A loop proline, just past a strand bearing two phenylalanines and a valine, was the landmark of this site on the Tat pathway signal sequence domain protein from Roseivivax marinus. A 67-residue minibinder met the site with three strands, their adjoining loops and its second helix. All structures and effects on binding were computed, and none was tested by experiment.

Target sequence: MCLKSFRFTLFAVLLGALHPLHAAAQDADAPGDGGAFEVELNAAEQLENGSCRLTYVITNGSDVALDQTTYEIVFFDTEGIVSQFLTMDFGGLSPGRTQIRRFVFPETPCGSISRILVNDVVACTRAGGGASDLCLDGLVTRSRTPIQFGL

Starting binder: MDFYFEVAFNLNGKKTVYVRYADESIPTAFSSLKQVEKFEKFLKENKKDLSFEEVIEKAKEIKKEEK

Here is the predicted structure of the unmutated complex.
């Protein structure tokens, strides 16, 4: 009977079937829209004076030179209650550059912070002047710490 | 150590005094204008004679004085 023939035909038909690797998925292979302005909470260090030192790694993955990147940041305590509103300035950043920024928060033990929210953009300016939408529309956040960080 | 500072407003009317050293910043949110004025006076009167730790300890002291 035709058992051998249909098996070979089935294998040939499967070469292109169920193999989405050749299909150009529109944005499936571009996680996080490629993040034009990336802000990573890289470390949280408890200081002996009762302060928390936060280390941020900031990458400008765009072609826009930024002169000022300033956010309103909100801290939540371990019960999920808003504990602080702060202005944080990550400064200027040239296209393709990565910079380290460190911030020390007095009277704020690292263990008292459950989440850090990017609540609003205070200023986002291009080199040479003028506002940019990059600081929010292009913002990608991540944390390598137990503290949640993001929008 | 050499530093400078600036005051920035947040959306809730609280003020952040932002003390910058060469490689680190000390953002301090205060709940009243009186606390900000007291901290600014301290910074201005002691500019160039303050260590990072002295700024931290003064900020902590002022934050405890008012609600």
């Amino acid at each position: 009977m035709c058992l051998k023939s249909f098996r070979f035909t089935l294998f040939a038909v499967l070469l292109g079937a169920l193999h989405p690797l050749h299909a150009a998925a529109q944005d499936a292979d571009a996680p996080g829209d490629g993040g034009a302005f990336e802000v990573e909470l890289n470390a949280a260090e408890q200081l002996e004076n009762g302060s928390c030192r936060l280390t941020y790694v900031i990458t400008n993955g765009s072609d826009v030179a930024l002169d000022q990147t300033t956010y309103e940041i909100v801290f939540f305590d371990t019960e999920g209650i808003v504990s602080q509103f702060l202005t944080m300035d990550f400064g200027g950043l040239s296209p393709g550059r990565t910079q380290i920024r460190r911030f020390v928060f007095p009277e704020t033990p690292c263990g008292s912070i459950s989440r850090i929210l990017v609540n609003d953009v205070v200023a986002c300016t291009r080199a040479g002047g003028g506002a940019s939408d990059l600081c929010l529309d292009g913002l990608v956040t991540r944390s390598r710490t137990p503290i949640q960080f993001g929008l | 150590m050499d530093f400078y500072f600036e005051v920035a407003f947040n959306l809730n009317g609280k003020k952040t005094v932002y003390v910058r050293y060469a490689d680190e910043s000390i953002p301090t949110a205060f709940s009243s204008l009186k606390q900000v004025e007291k901290f600014e006076k301290f910074l201005k009167e002691n500019k160039k004679d303050l260590s990072f730790e002295e700024v931290i300890e003064k900020a902590k002291e002022i934050k405890k004085e008012e609600k």

Each candidate was made from the incumbent, the best design up to that point, and compared with it. Residues belong to the binder unless marked as the target's.

Due to L11H+Y18P+I56W, the predicted interaction was severely undermined. L11 had touched target E72 and D120, Y18 target D89 and F103, and I56 target V104 and P106. The candidate could not be placed reliably. Proline may have disrupted the second strand, but its effect was not isolated.

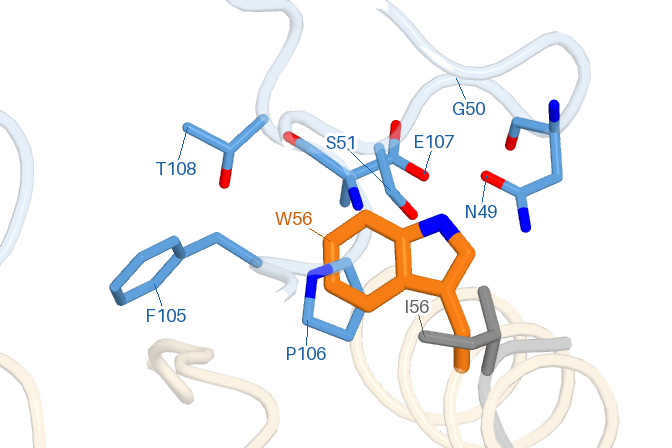
I56W near target N49 and P106, overlaid on the earlier pose, with the old side chain gray, the new one orange and target residues blue. Here and below, any dashes link polar atoms that lie close in one sampled model; only those that persist from model to model count as bonds in the text.

The A8F+L11S+E24D candidate was predicted to be a far better binder than the incumbent, and replaced it. On the first strand, F8 kept alanine's contact with target T87 and also reached target T70. In the next loop, S11 retained the backbone hydrogen bond to target E72 and added another where leucine had packed, plausibly a better match for a carboxylate. D24 moved its salt bridge from target R53 to R102, which D23 ceased to bridge, and N10 gained hydrogen bonds to target E72 and T87. No single substitution could be credited.

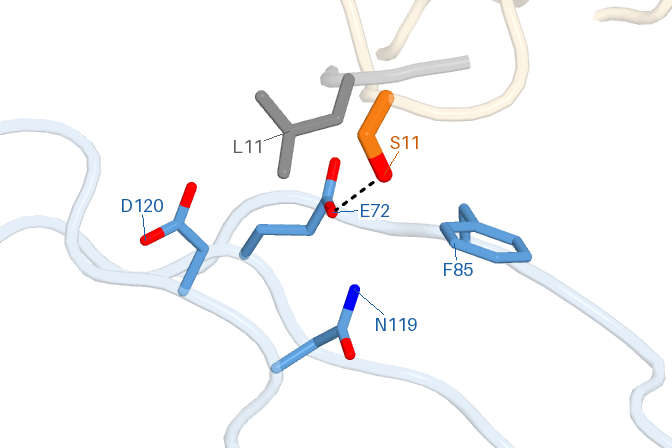
L11S beside target E72 and D120.

Following S11H+P27T+I56W, modelled binding was sharply reduced. No dependable pose emerged to explain why. The substitutions altered residues that had hydrogen-bonded to target E72, lain against target F103 and F105, and covered target V104, respectively.

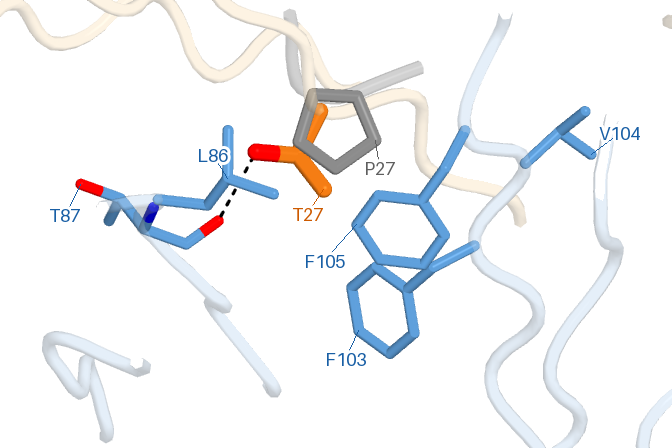
P27T beside target F103 and F105.

Binding was computed for K60I, which helped and was carried forward. This second-helix lysine had hydrogen-bonded to the backbone of target N49 and touched target P106. Isoleucine gave up that bond but rested against target N49, P106 and E107, suggesting that nonpolar bulk suited these loops better than a flexible, charged chain.

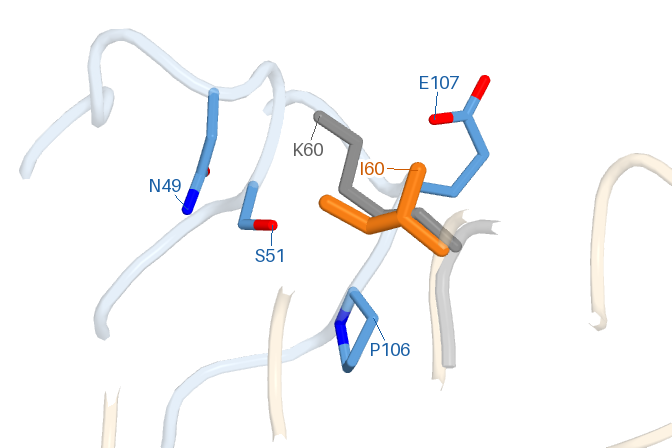
K60I with target N49, P106 and E107.

Due to A29V, the modelled interaction was undermined. Both side chains met target L86 from the third strand, but N10 traded its hydrogen bond to target E72 for one to the backbone of target F85, and I60 left target N49. The extra bulk may have shifted the binder.

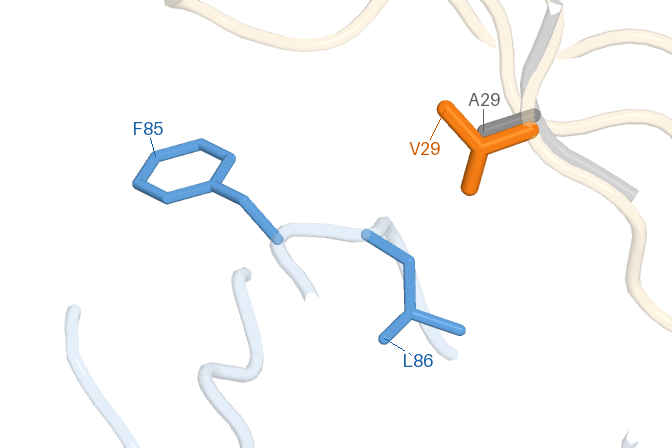
A29V near target F85 and L86, with the old binder laid onto the new pose.

The F8Y+S11R+I60V candidate was a far worse predicted binder than the incumbent. Y8 gained a hydrogen bond to target D89 but lost contact with target T70 and V122. R11 exchanged the bonds to target E72 for a salt bridge with target D120, and the shorter V60 no longer reached target N49. The new polar contacts apparently did not repay these losses.

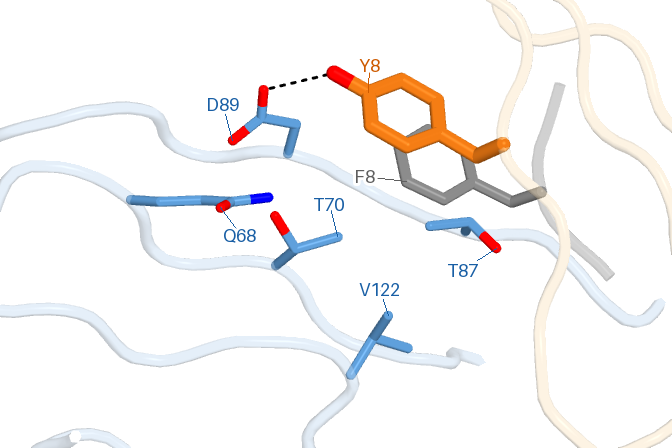
F8Y among target T70, T87, D89 and V122.

Following A29Q+A59R+K64Y, expected binding was greatly reduced. Q29 left target L86 to bond with the backbone of target F85, while R59 formed a salt bridge and Y64 a hydrogen bond with target E107. Meanwhile T16 lost its bond to the backbone of target T87 and I56 came off target V104, hinting at a poorer overall fit.

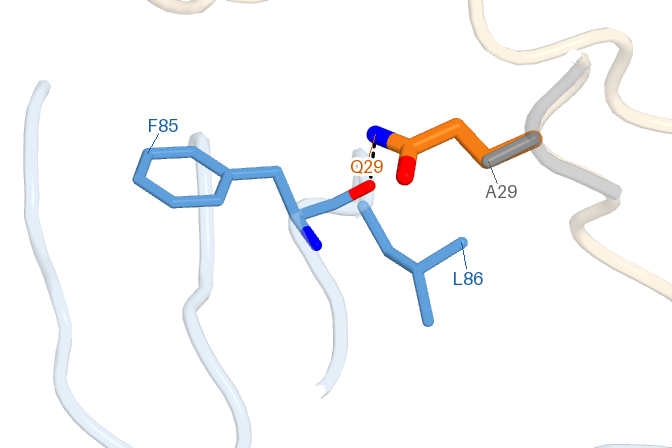
A29Q near target F85 and L86, with the old binder superimposed on the new pose.

Binding was modelled for P27R+A29Y+E53T, which hurt badly. P27 and A29 had occupied a nonpolar patch formed by target F103, F105 and L86, whereas E53 had no lasting partner. Much larger side chains may not have fitted there, though the pose was too uncertain to tell.

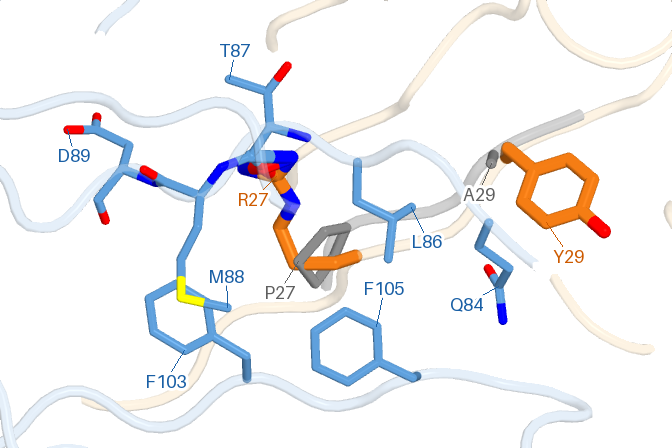
P27R and A29Y facing target L86, F103 and F105.

Due to S25I, the computed interaction was weakened. This third-strand position kept its backbone pairing with target R102 and V104 and its contact with target F103. However, D23 lost its backbone bond to target R102 and R20 its salt bridge with target D89, so the branched side chain perhaps disturbed its neighbours.

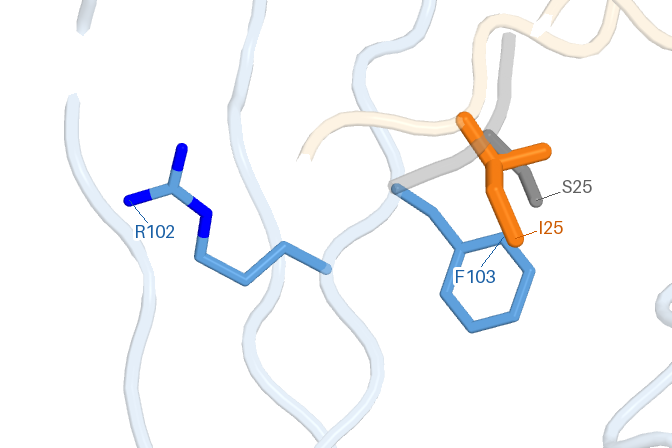
S25I beside target R102 and F103.

The D23E candidate was predicted to bind about as well as the incumbent, which stayed. The longer loop side chain added a salt bridge with target R102 while preserving the backbone bond. Such ion pairs often gain little when they compete with water.

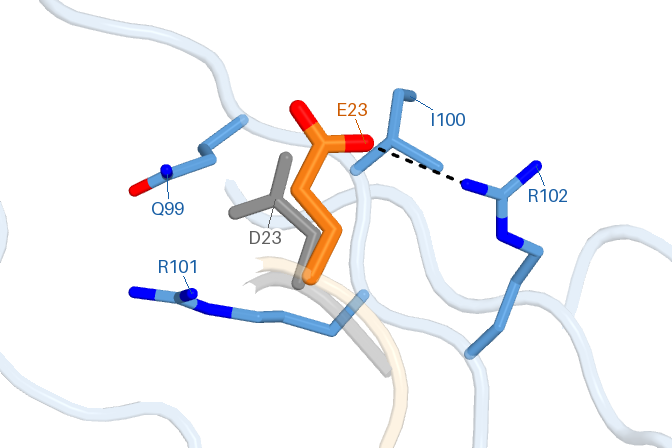
D23E near target R101 and R102.

Following A29V+L43V+E57K, predicted binding fell steeply. V29 only grazed target F85 and L86, and both N10 and S11 lost a hydrogen bond to target E72. Helix positions 43 and 57 had no persistent target contact before or after, leaving their contribution unclear.

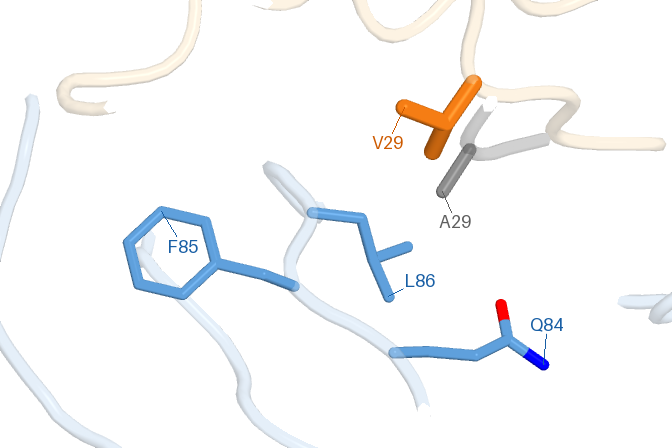
A29V with target Q84, F85 and L86.

Binding was computed for F9A+A29N+A59L, which hurt it. N29 stayed on target L86 and added a bond to the backbone of target F85, and L59 still met target P106, but P27 slipped off target F103. Position 9 never steadily engaged the target, so any effect there probably came through the binder's fold.

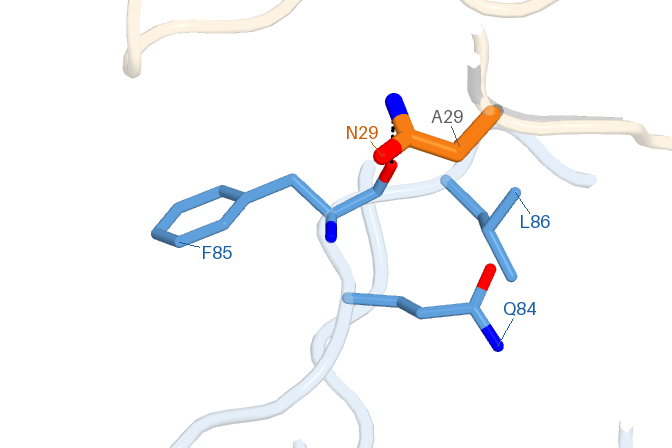
A29N beside target Q84, F85 and L86.

Due to N12K, the predicted interaction was heavily undermined. Lysine leaned on target F85 as asparagine had, but nearby N10 lost its contact with target L86 and its hydrogen bond to target T87. These modest changes did not fully explain so large a drop.

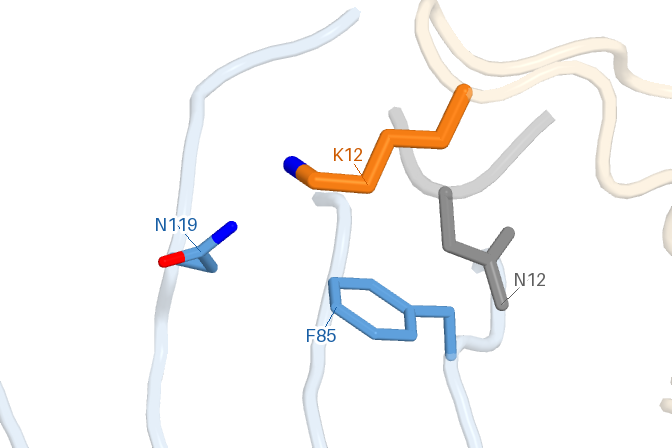
N12K near target F85 and N119.

The Y18L+K64R+K67S candidate was modelled as roughly equal to the incumbent in binding, and was not kept. Y18 had spread across target T87, M88, D89 and F103, whereas leucine merely brushed target T87 and D89. R64 added a salt bridge with target E107, possibly offsetting that loss. Position 67 stayed without a regular partner.

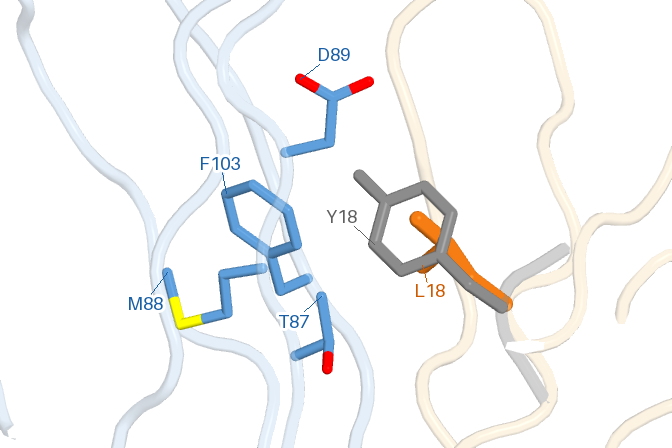
Y18L facing target T87, M88, D89 and F103.

Following I56F, expected binding was reduced. The ring retained isoleucine's contact with target V104 and extended to target N49, S51 and P106, yet Y18 lost target T87 and K63 lost target P106. An aromatic group may have been too bulky here, consistent with both candidates carrying I56W.

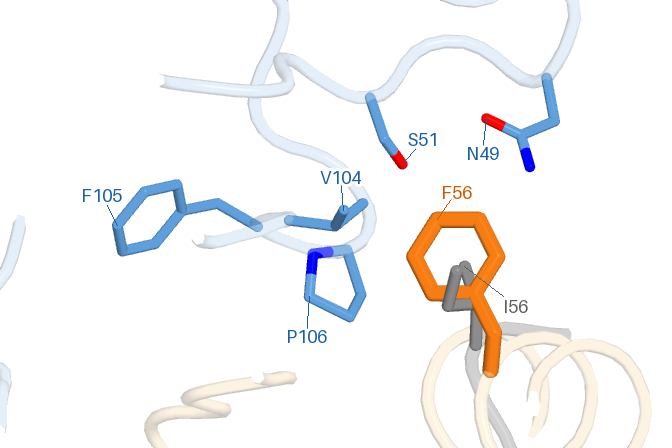
I56F among target N49, S51, V104 and P106.

Binding was modelled for A29S+I56L+A59K, which hurt it greatly. The original residues had made nonpolar contacts with target L86, V104 and P106, respectively. Added polarity or altered shape could have spoiled these, but no trustworthy pose was available.

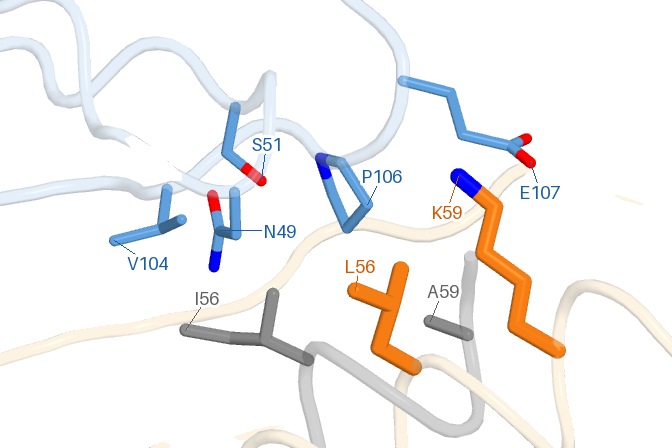
I56L and A59K near target V104, P106 and E107.

Due to F9M+S11A+I60D, the computed interaction was drastically weakened, and the binder's placement was unresolved. F9 had lacked a stable target contact. Alanine removed the hydroxyl beside target E72, and aspartate put a negative charge where isoleucine had met target P106 and E107, possibly repelling the latter.

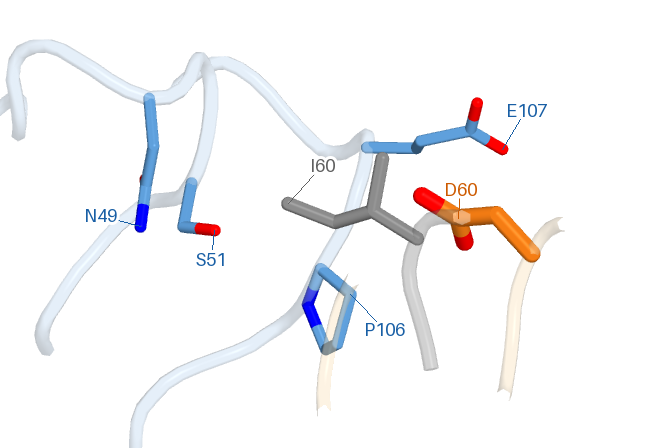
I60D beside target N49, P106 and E107.

The best design overall carried A8F+L11S+E24D+K60I. Its interface was modelled with confidence, and it was predicted to bind far better than the starting binder.

Final binder: MDFYFEVFFNSNGKKTVYVRYADDSIPTAFSSLKQVEKFEKFLKENKKDLSFEEVIEKAIEIKKEEK

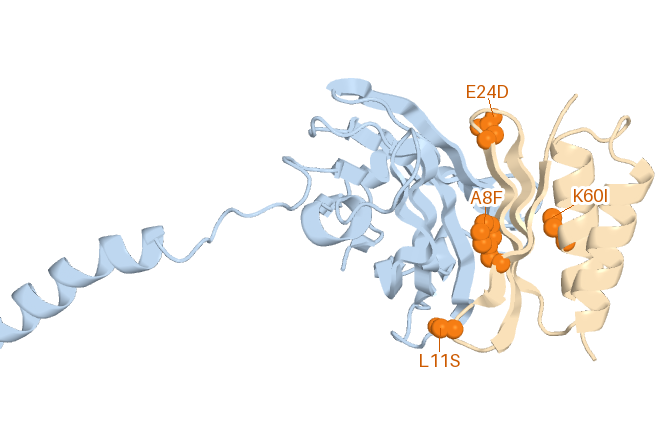
The final complex, with the target pale blue, the binder pale orange and the substituted side chains as orange spheres.

The predictions favored a binder whose third strand paired with the backbone of target R102 and V104, with compact S25, P27 and A29 against target F103, F105 and L86. Alongside it, the favored design set aromatic F8 on target T70, T87 and V122, small hydrogen-bonding N10 and S11 at target E72, neutral N12 at target F85, and acidic D24 at target R102. On the helix, the preference was for aliphatic I56 and I60 over target V104 and P106.

The predictions argued against extra bulk at positions 25, 29 and 56, and against lysine at 12. Positions 18 and 23 appeared more tolerant, although proline at 18 remained suspect. Added salt bridges and hydrogen bonds did not reliably improve predicted binding, particularly when existing contacts were lost in exchange.